# Fitting a minibinder to a DUF6668 family protein

A phenylalanine projects from a loop near the N-terminus of the target, a DUF6668 family protein from Corynebacterium. Around it lies a mixed surface of proline-containing loops, short strands and charged helices. The binder was a minibinder of 68 residues.

Target sequence: MPATFAPAFWLVAAHGGAGVTTLERFWLPAADASRTWPQEDDSTACVVVARSTKAGLEAAGQTILNDTGAANIVGLVVVADVPGKLPKDLMHKLRMLEEQLPVWRIGYLPKLRLVDEEQLASWQPGDEIDTSRKAKKLGLDERVPAQVVRVGDEIFTTVRAHRDQSATAQDS

Starting binder: NREDARERRLERIYEYLLKKYDKFVREGLPPPNDREKLREFLEWAIELFERHGRTFEASVARRILERV

The binder's first helix lay across target F5 and L28, while its second reached target P7, P29, P125 and F156. Each mutant carried a single change to the baseline, the best design up to that point. All structures and outcomes here were computed, and none was measured.

## P32R

Binder P32, at the start of the second helix, only grazed target G126 and E128. With arginine there, the mutant ranked about level with the baseline, which was retained. The model could not place this mutant with confidence, so nothing could be concluded about the arginine's contacts.

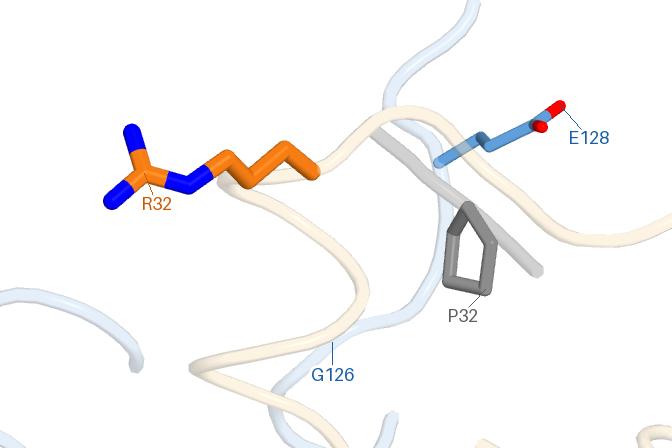
P32R near target G126 and E128, with the mutant laid onto the earlier pose; in the close-ups the old side chain is gray, the new one orange and target residues blue. Here and below, any dashes link polar atoms that lie close in one sampled model; the text follows the consensus of the predictions, so the two can differ.

## R51N

Binder R51, in the second helix, rested on target A6 and formed a salt bridge with target D42. Asparagine brought neither a predicted gain nor a loss, and was not kept. The shorter, neutral side chain merely brushed target A3, so the salt bridge appeared dispensable.

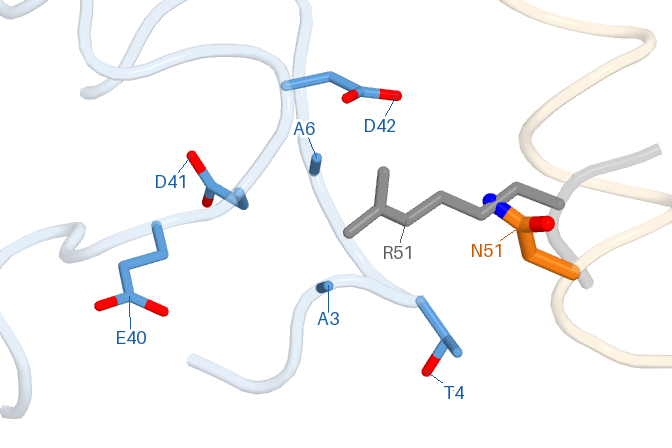
R51N with target A3, T4, A6 and D42.

## L48V

Binder L48, a turn earlier, packed against target F5 and A6. The calculation was indifferent to valine, and leucine stayed. V48 gave up A6 but still reached F5, suggesting that a smaller hydrophobic side chain was sufficient.

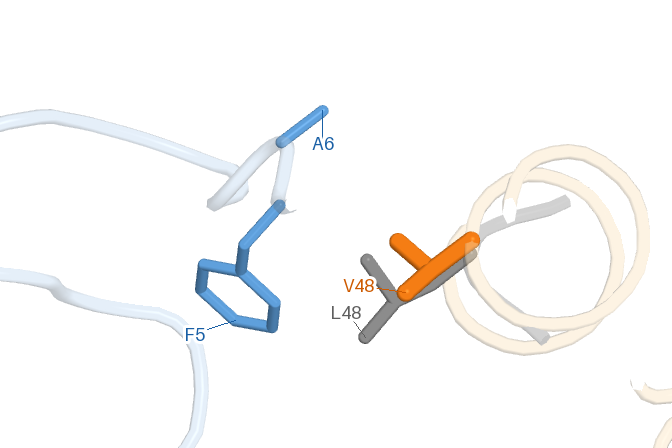
L48V with target F5 and A6.

## F41Y

Binder F41, midway along the second helix, lay against target P29, Q124 and P125. Tyrosine produced a large predicted gain and entered the baseline. Y41 preserved those contacts and also reached target F156. Aromatic rings pack well against prolines, and the hydroxyl probably extended this ring just enough to span the loops and the target helix. It showed no hydrogen bond to the target.

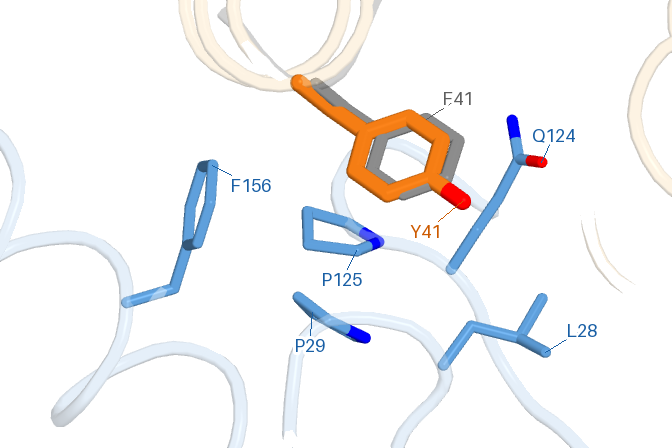
F41Y with target P29, Q124, P125 and F156.

## L38Y

Binder L38, in the same helix, skimmed target Q124, P125 and G126. The tyrosine mutant ranked lower and was discarded. Y38 found no steady partner on the target, and the binder shifted: its R9 lost target F5 and the A30 backbone, while its R2 gained target W10, A33 and T36. The bulky ring may have been hard to accommodate in the earlier pose.

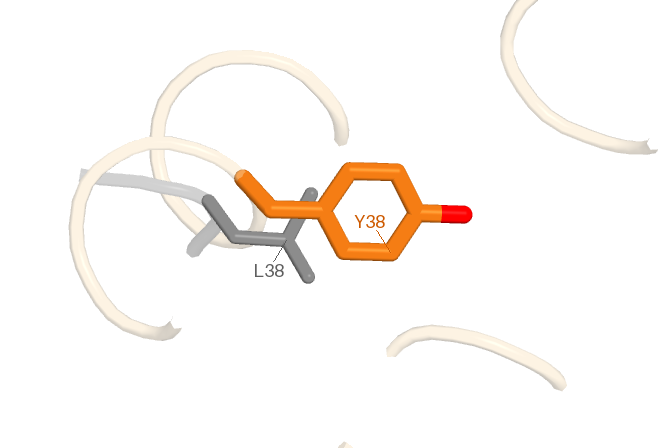
L38Y, with the old binder laid onto the new pose and no target residue close enough to draw.

## R9Q

Binder R9, in the first helix, touched target F5 and E24 and hydrogen-bonded to the backbone of target L28 and A30. Glutamine was favored by the calculation and joined Y41 in the baseline. Q9 retained only the F5 packing and the A30 bond, so added contacts could not explain the gain. A shorter, neutral hydrogen-bond donor may simply have fitted this stretch of backbone with less strain.

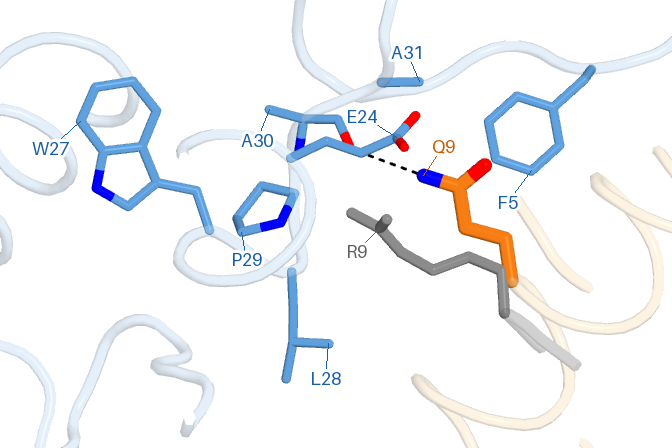
R9Q with target F5, E24, L28 and A30.

## D34N

Binder D34, early in the second helix, sat on target G126, close to the like charge of target E128. By the model, the asparagine mutant was less likely to bind, and it was dropped. N34 still touched G126, while binder I13 lost target L28. Removing the charge was evidently not enough, and the local contacts did not explain the loss.

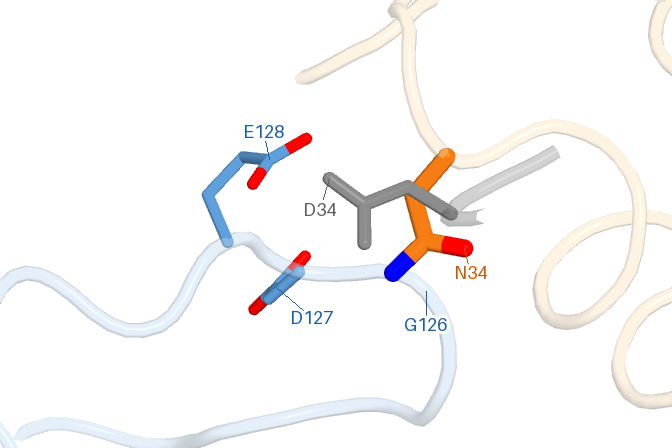
D34N with target G126, D127 and E128.

## Y41V

Binder Y41 spanned target P29, Q124, P125 and F156. Valine caused a large predicted loss, so tyrosine remained. V41 reached only Q124 and P125. The order of tyrosine, phenylalanine and valine contacts suggested that reach mattered here: a short, branched side chain could not connect the separate parts of the site.

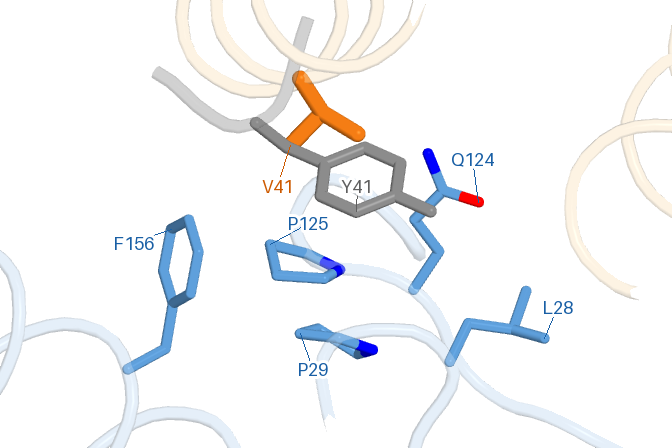
Y41V with target P29, Q124, P125 and F156.

## Y16K

Binder Y16, in the first helix, covered target L28, S122, Q124 and D127, with hydrogen bonds to the S122 backbone and to D127. Lysine was disfavored by the calculation and set aside. K16 kept the backbone bond and formed a salt bridge with D127, but packed only on L28 and Q124. An exposed ion pair was probably poor compensation for the ring's broad surface.

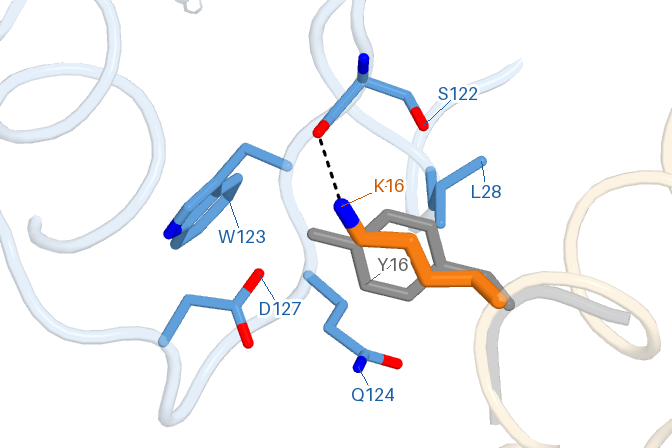
Y16K with target L28, S122, Q124 and D127.

## I13V

Binder I13, a turn earlier, packed on target L28. The valine mutant ranked much like the baseline and did not replace it. V13 hardly reached L28, though polar contacts appeared elsewhere, including one between binder R12 and target S122. A slightly smaller nonpolar side chain seemed acceptable.

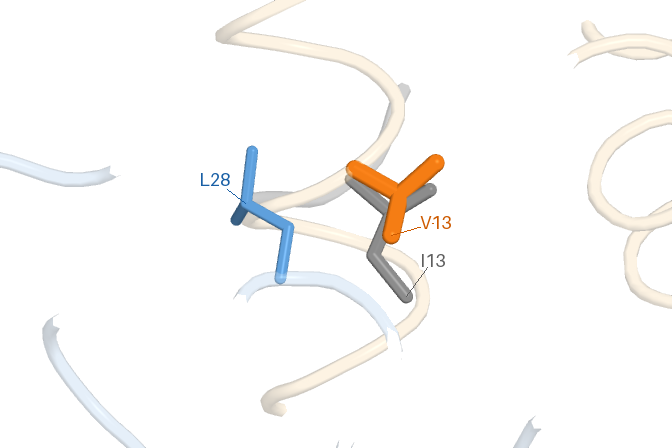
I13V with target L28.

## W44Y

Binder W44, in the second helix, nestled against target P7, A8 and P29. Tyrosine gave a predicted loss, and tryptophan was retained. Y44 packed on target F5 and A8 and hydrogen-bonded to the A8 backbone, but left both prolines. The wider indole ring was probably better able to cover them together.

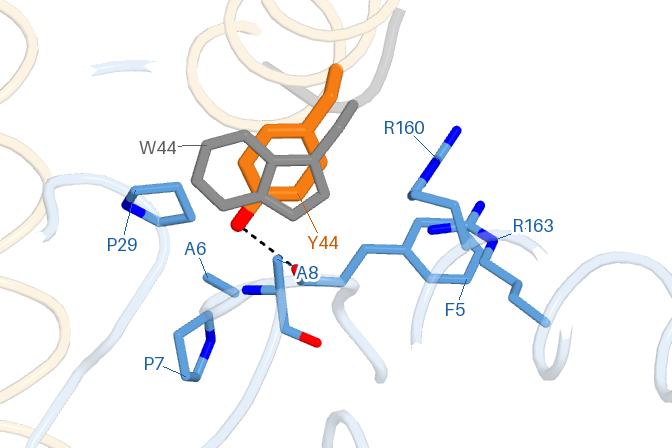
W44Y with target F5, P7, A8 and P29.

## K37Y

Binder K37, in the second helix, lay along target P125 and D153 and formed a salt bridge with the latter. The tyrosine mutant ranked lower and was not adopted. Y37 touched more of the target, adding G126, F156 and R160, but made only a neutral hydrogen bond to D153. Here, complementary charge apparently counted for more than extra packing.

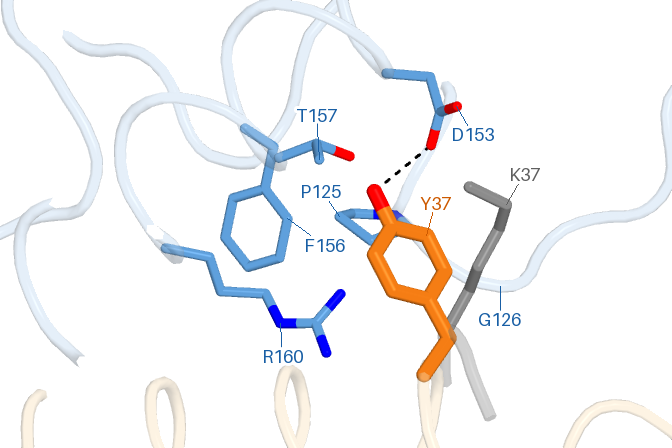
K37Y with target P125, D153, F156 and R160.

## R6K

Binder R6, in the first helix, leaned on target F5 and W10. Lysine left the ranking essentially unchanged, and arginine stayed. K6 held both contacts, added target A6 and paired with target D42, while binder Q9 lost its bond to target A30. Either long, basic side chain seemed able to lie along these aromatic residues.

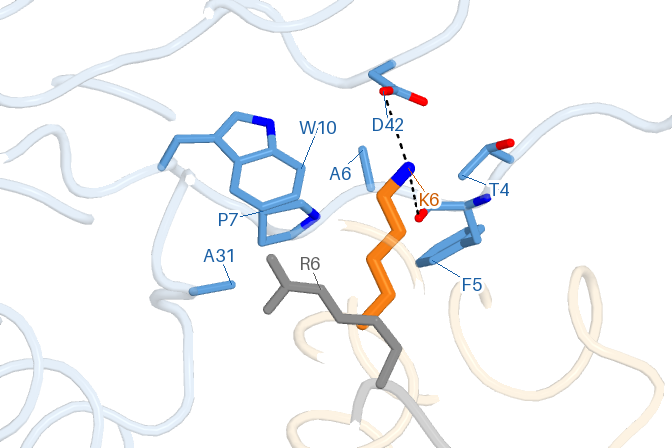
R6K with target F5, A6, W10 and D42.

## Q9E

Binder Q9 packed on target F5 and hydrogen-bonded to the A30 backbone. The calculation strongly disfavored glutamate, so glutamine was kept. E9 lost both interactions and touched only target A6, and binder I13 left target L28. Unlike glutamine and arginine, a charged glutamate cannot donate a hydrogen bond to a backbone carbonyl. Its charge may also have been unwelcome near target E24.

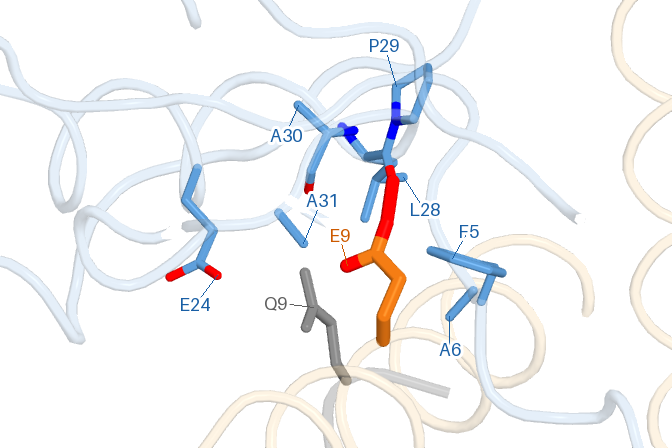
Q9E with target F5, A6, E24 and A30.

## L38I

Binder L38 made only glancing contact with the target loop from Q124 to G126. Isoleucine made no real difference to the prediction and was not carried forward. I38 settled against G126. Together with the tyrosine result, this suggested room for a medium-sized aliphatic side chain, with little to gain from altering its shape.

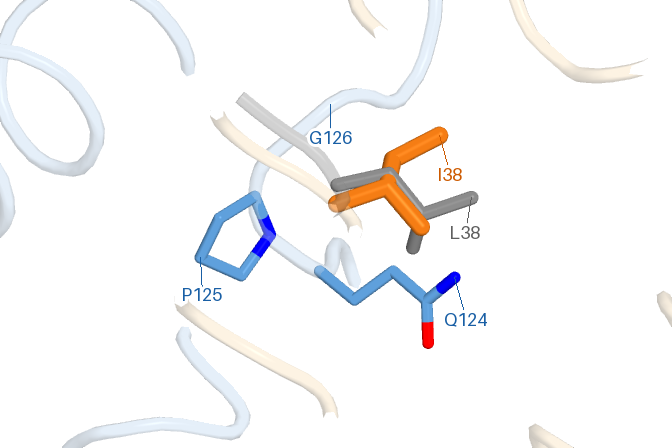
L38I with target Q124, P125 and G126.

## I13Q

The target partner of binder I13 was L28. With glutamine in its place, the design was less likely to bind by the model, and the baseline stood. Q13 still packed on L28, so the contact itself survived. Since valine had been tolerated, the likely cost was placing a polar amide against a hydrophobic side chain.

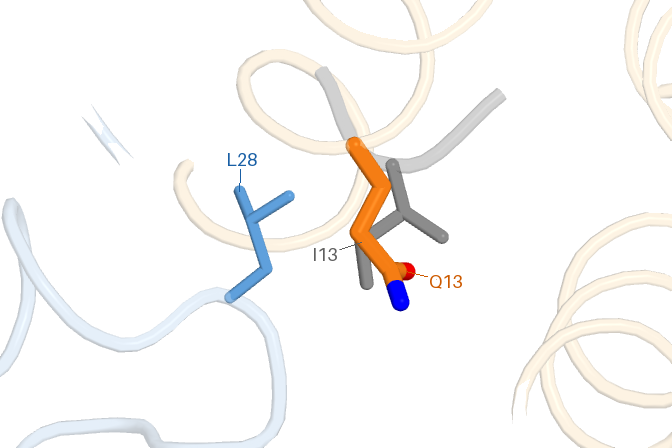
I13Q with target L28.

## D34M

Binder D34 still rested on target G126, near the negative charge of target E128. The methionine mutant ranked higher and became the baseline. M34 also lay on G126; elsewhere, binder E40 moved onto target F156 and binder E43 paired with target R160. Because neutral asparagine had ranked lower, methionine's advantage probably came from its flexible, nonpolar chain covering the glycine, beyond any relief of repulsion.

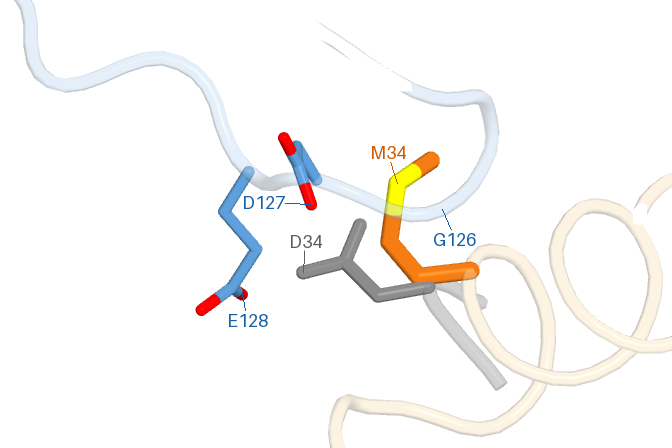
D34M with target G126, D127 and E128.

## R2P

Binder R2, at the start of the first helix, touched target R35. Proline was neutral in the calculation, and the baseline was left as it was. P2 had no lasting contact with the target, implying that this peripheral interaction contributed little. Proline is also generally tolerated in the first turn of a helix.

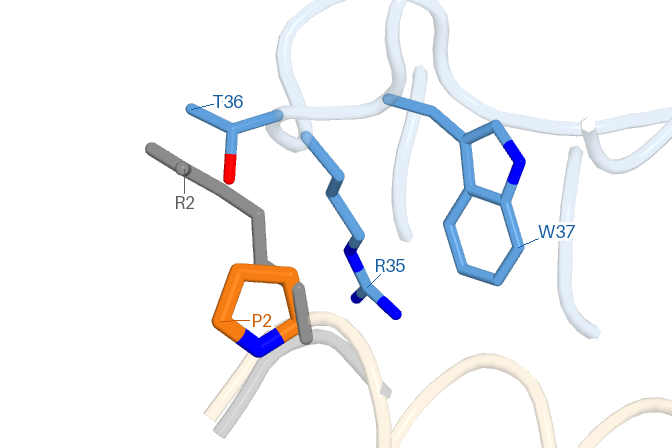
R2P with target R35, T36 and W37.

## Y16K with M34 present

In the baseline containing M34, binder Y16 still covered target L28, S122, Q124 and D127 and hydrogen-bonded to S122 and D127. Lysine this time gave a large predicted loss and was discarded. K16 again bonded to the S122 backbone and paired with D127, and its own backbone bonded to target Q124. Binder P31 lost target E128. Reduced packing remained the likely cause, although the contacts did not clearly explain why the penalty was larger.

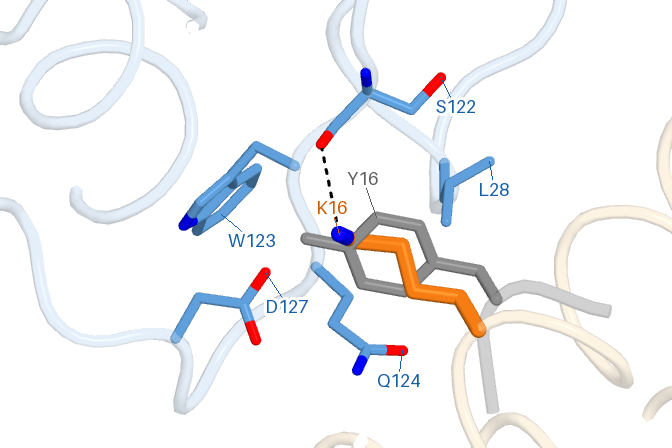
Y16K in the M34 background, with target L28, S122, Q124 and D127.

## The resulting design

The best design combined F41Y, R9Q and D34M. It ranked far higher than the starting binder, and its interface was predicted with confidence.

Final binder: NREDARERQLERIYEYLLKKYDKFVREGLPPPNMREKLREYLEWAIELFERHGRTFEASVARRILERV

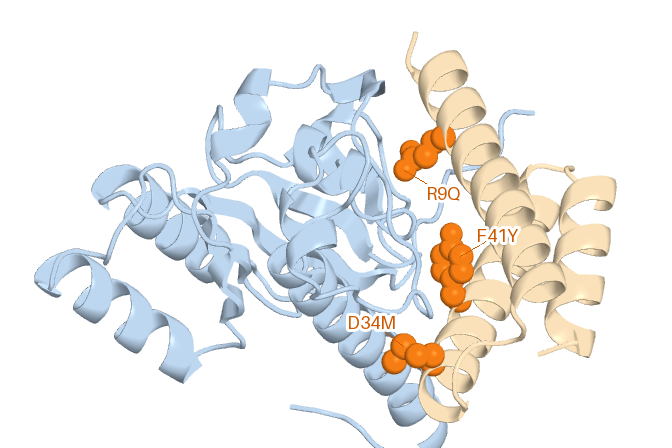
The final complex, with the target pale blue, the binder pale orange and side chains that differ from the start shown as orange spheres.

## What the predictions favor on this target

The predictions favor aromatic side chains at the center of the interface. Binder Y41 connected target P29 and P125 with F156, W44 covered target P7 and P29, and Y16 spanned target L28 and the loop from S122 to D127. Valine at 41, tyrosine at 44 and lysine at 16 all ranked lower, even where they offered new polar contacts.

Around these rings, the model prefers a nonpolar residue at binder position 13 against target L28, methionine at 34 over target G126, and a positive charge at 37 facing target D153. At binder position 9, beside target F5, it favors neutral glutamine over arginine and strongly disfavors glutamate.

Binder positions 2, 6, 48 and 51 tolerated the changes tried, as did 32, though with an uncertain pose. The changes to avoid, by these predictions, are shrinking or replacing the central rings, introducing a polar amide at 13 or 34, placing an acid at 9, and putting a bulky ring at 37 or 38.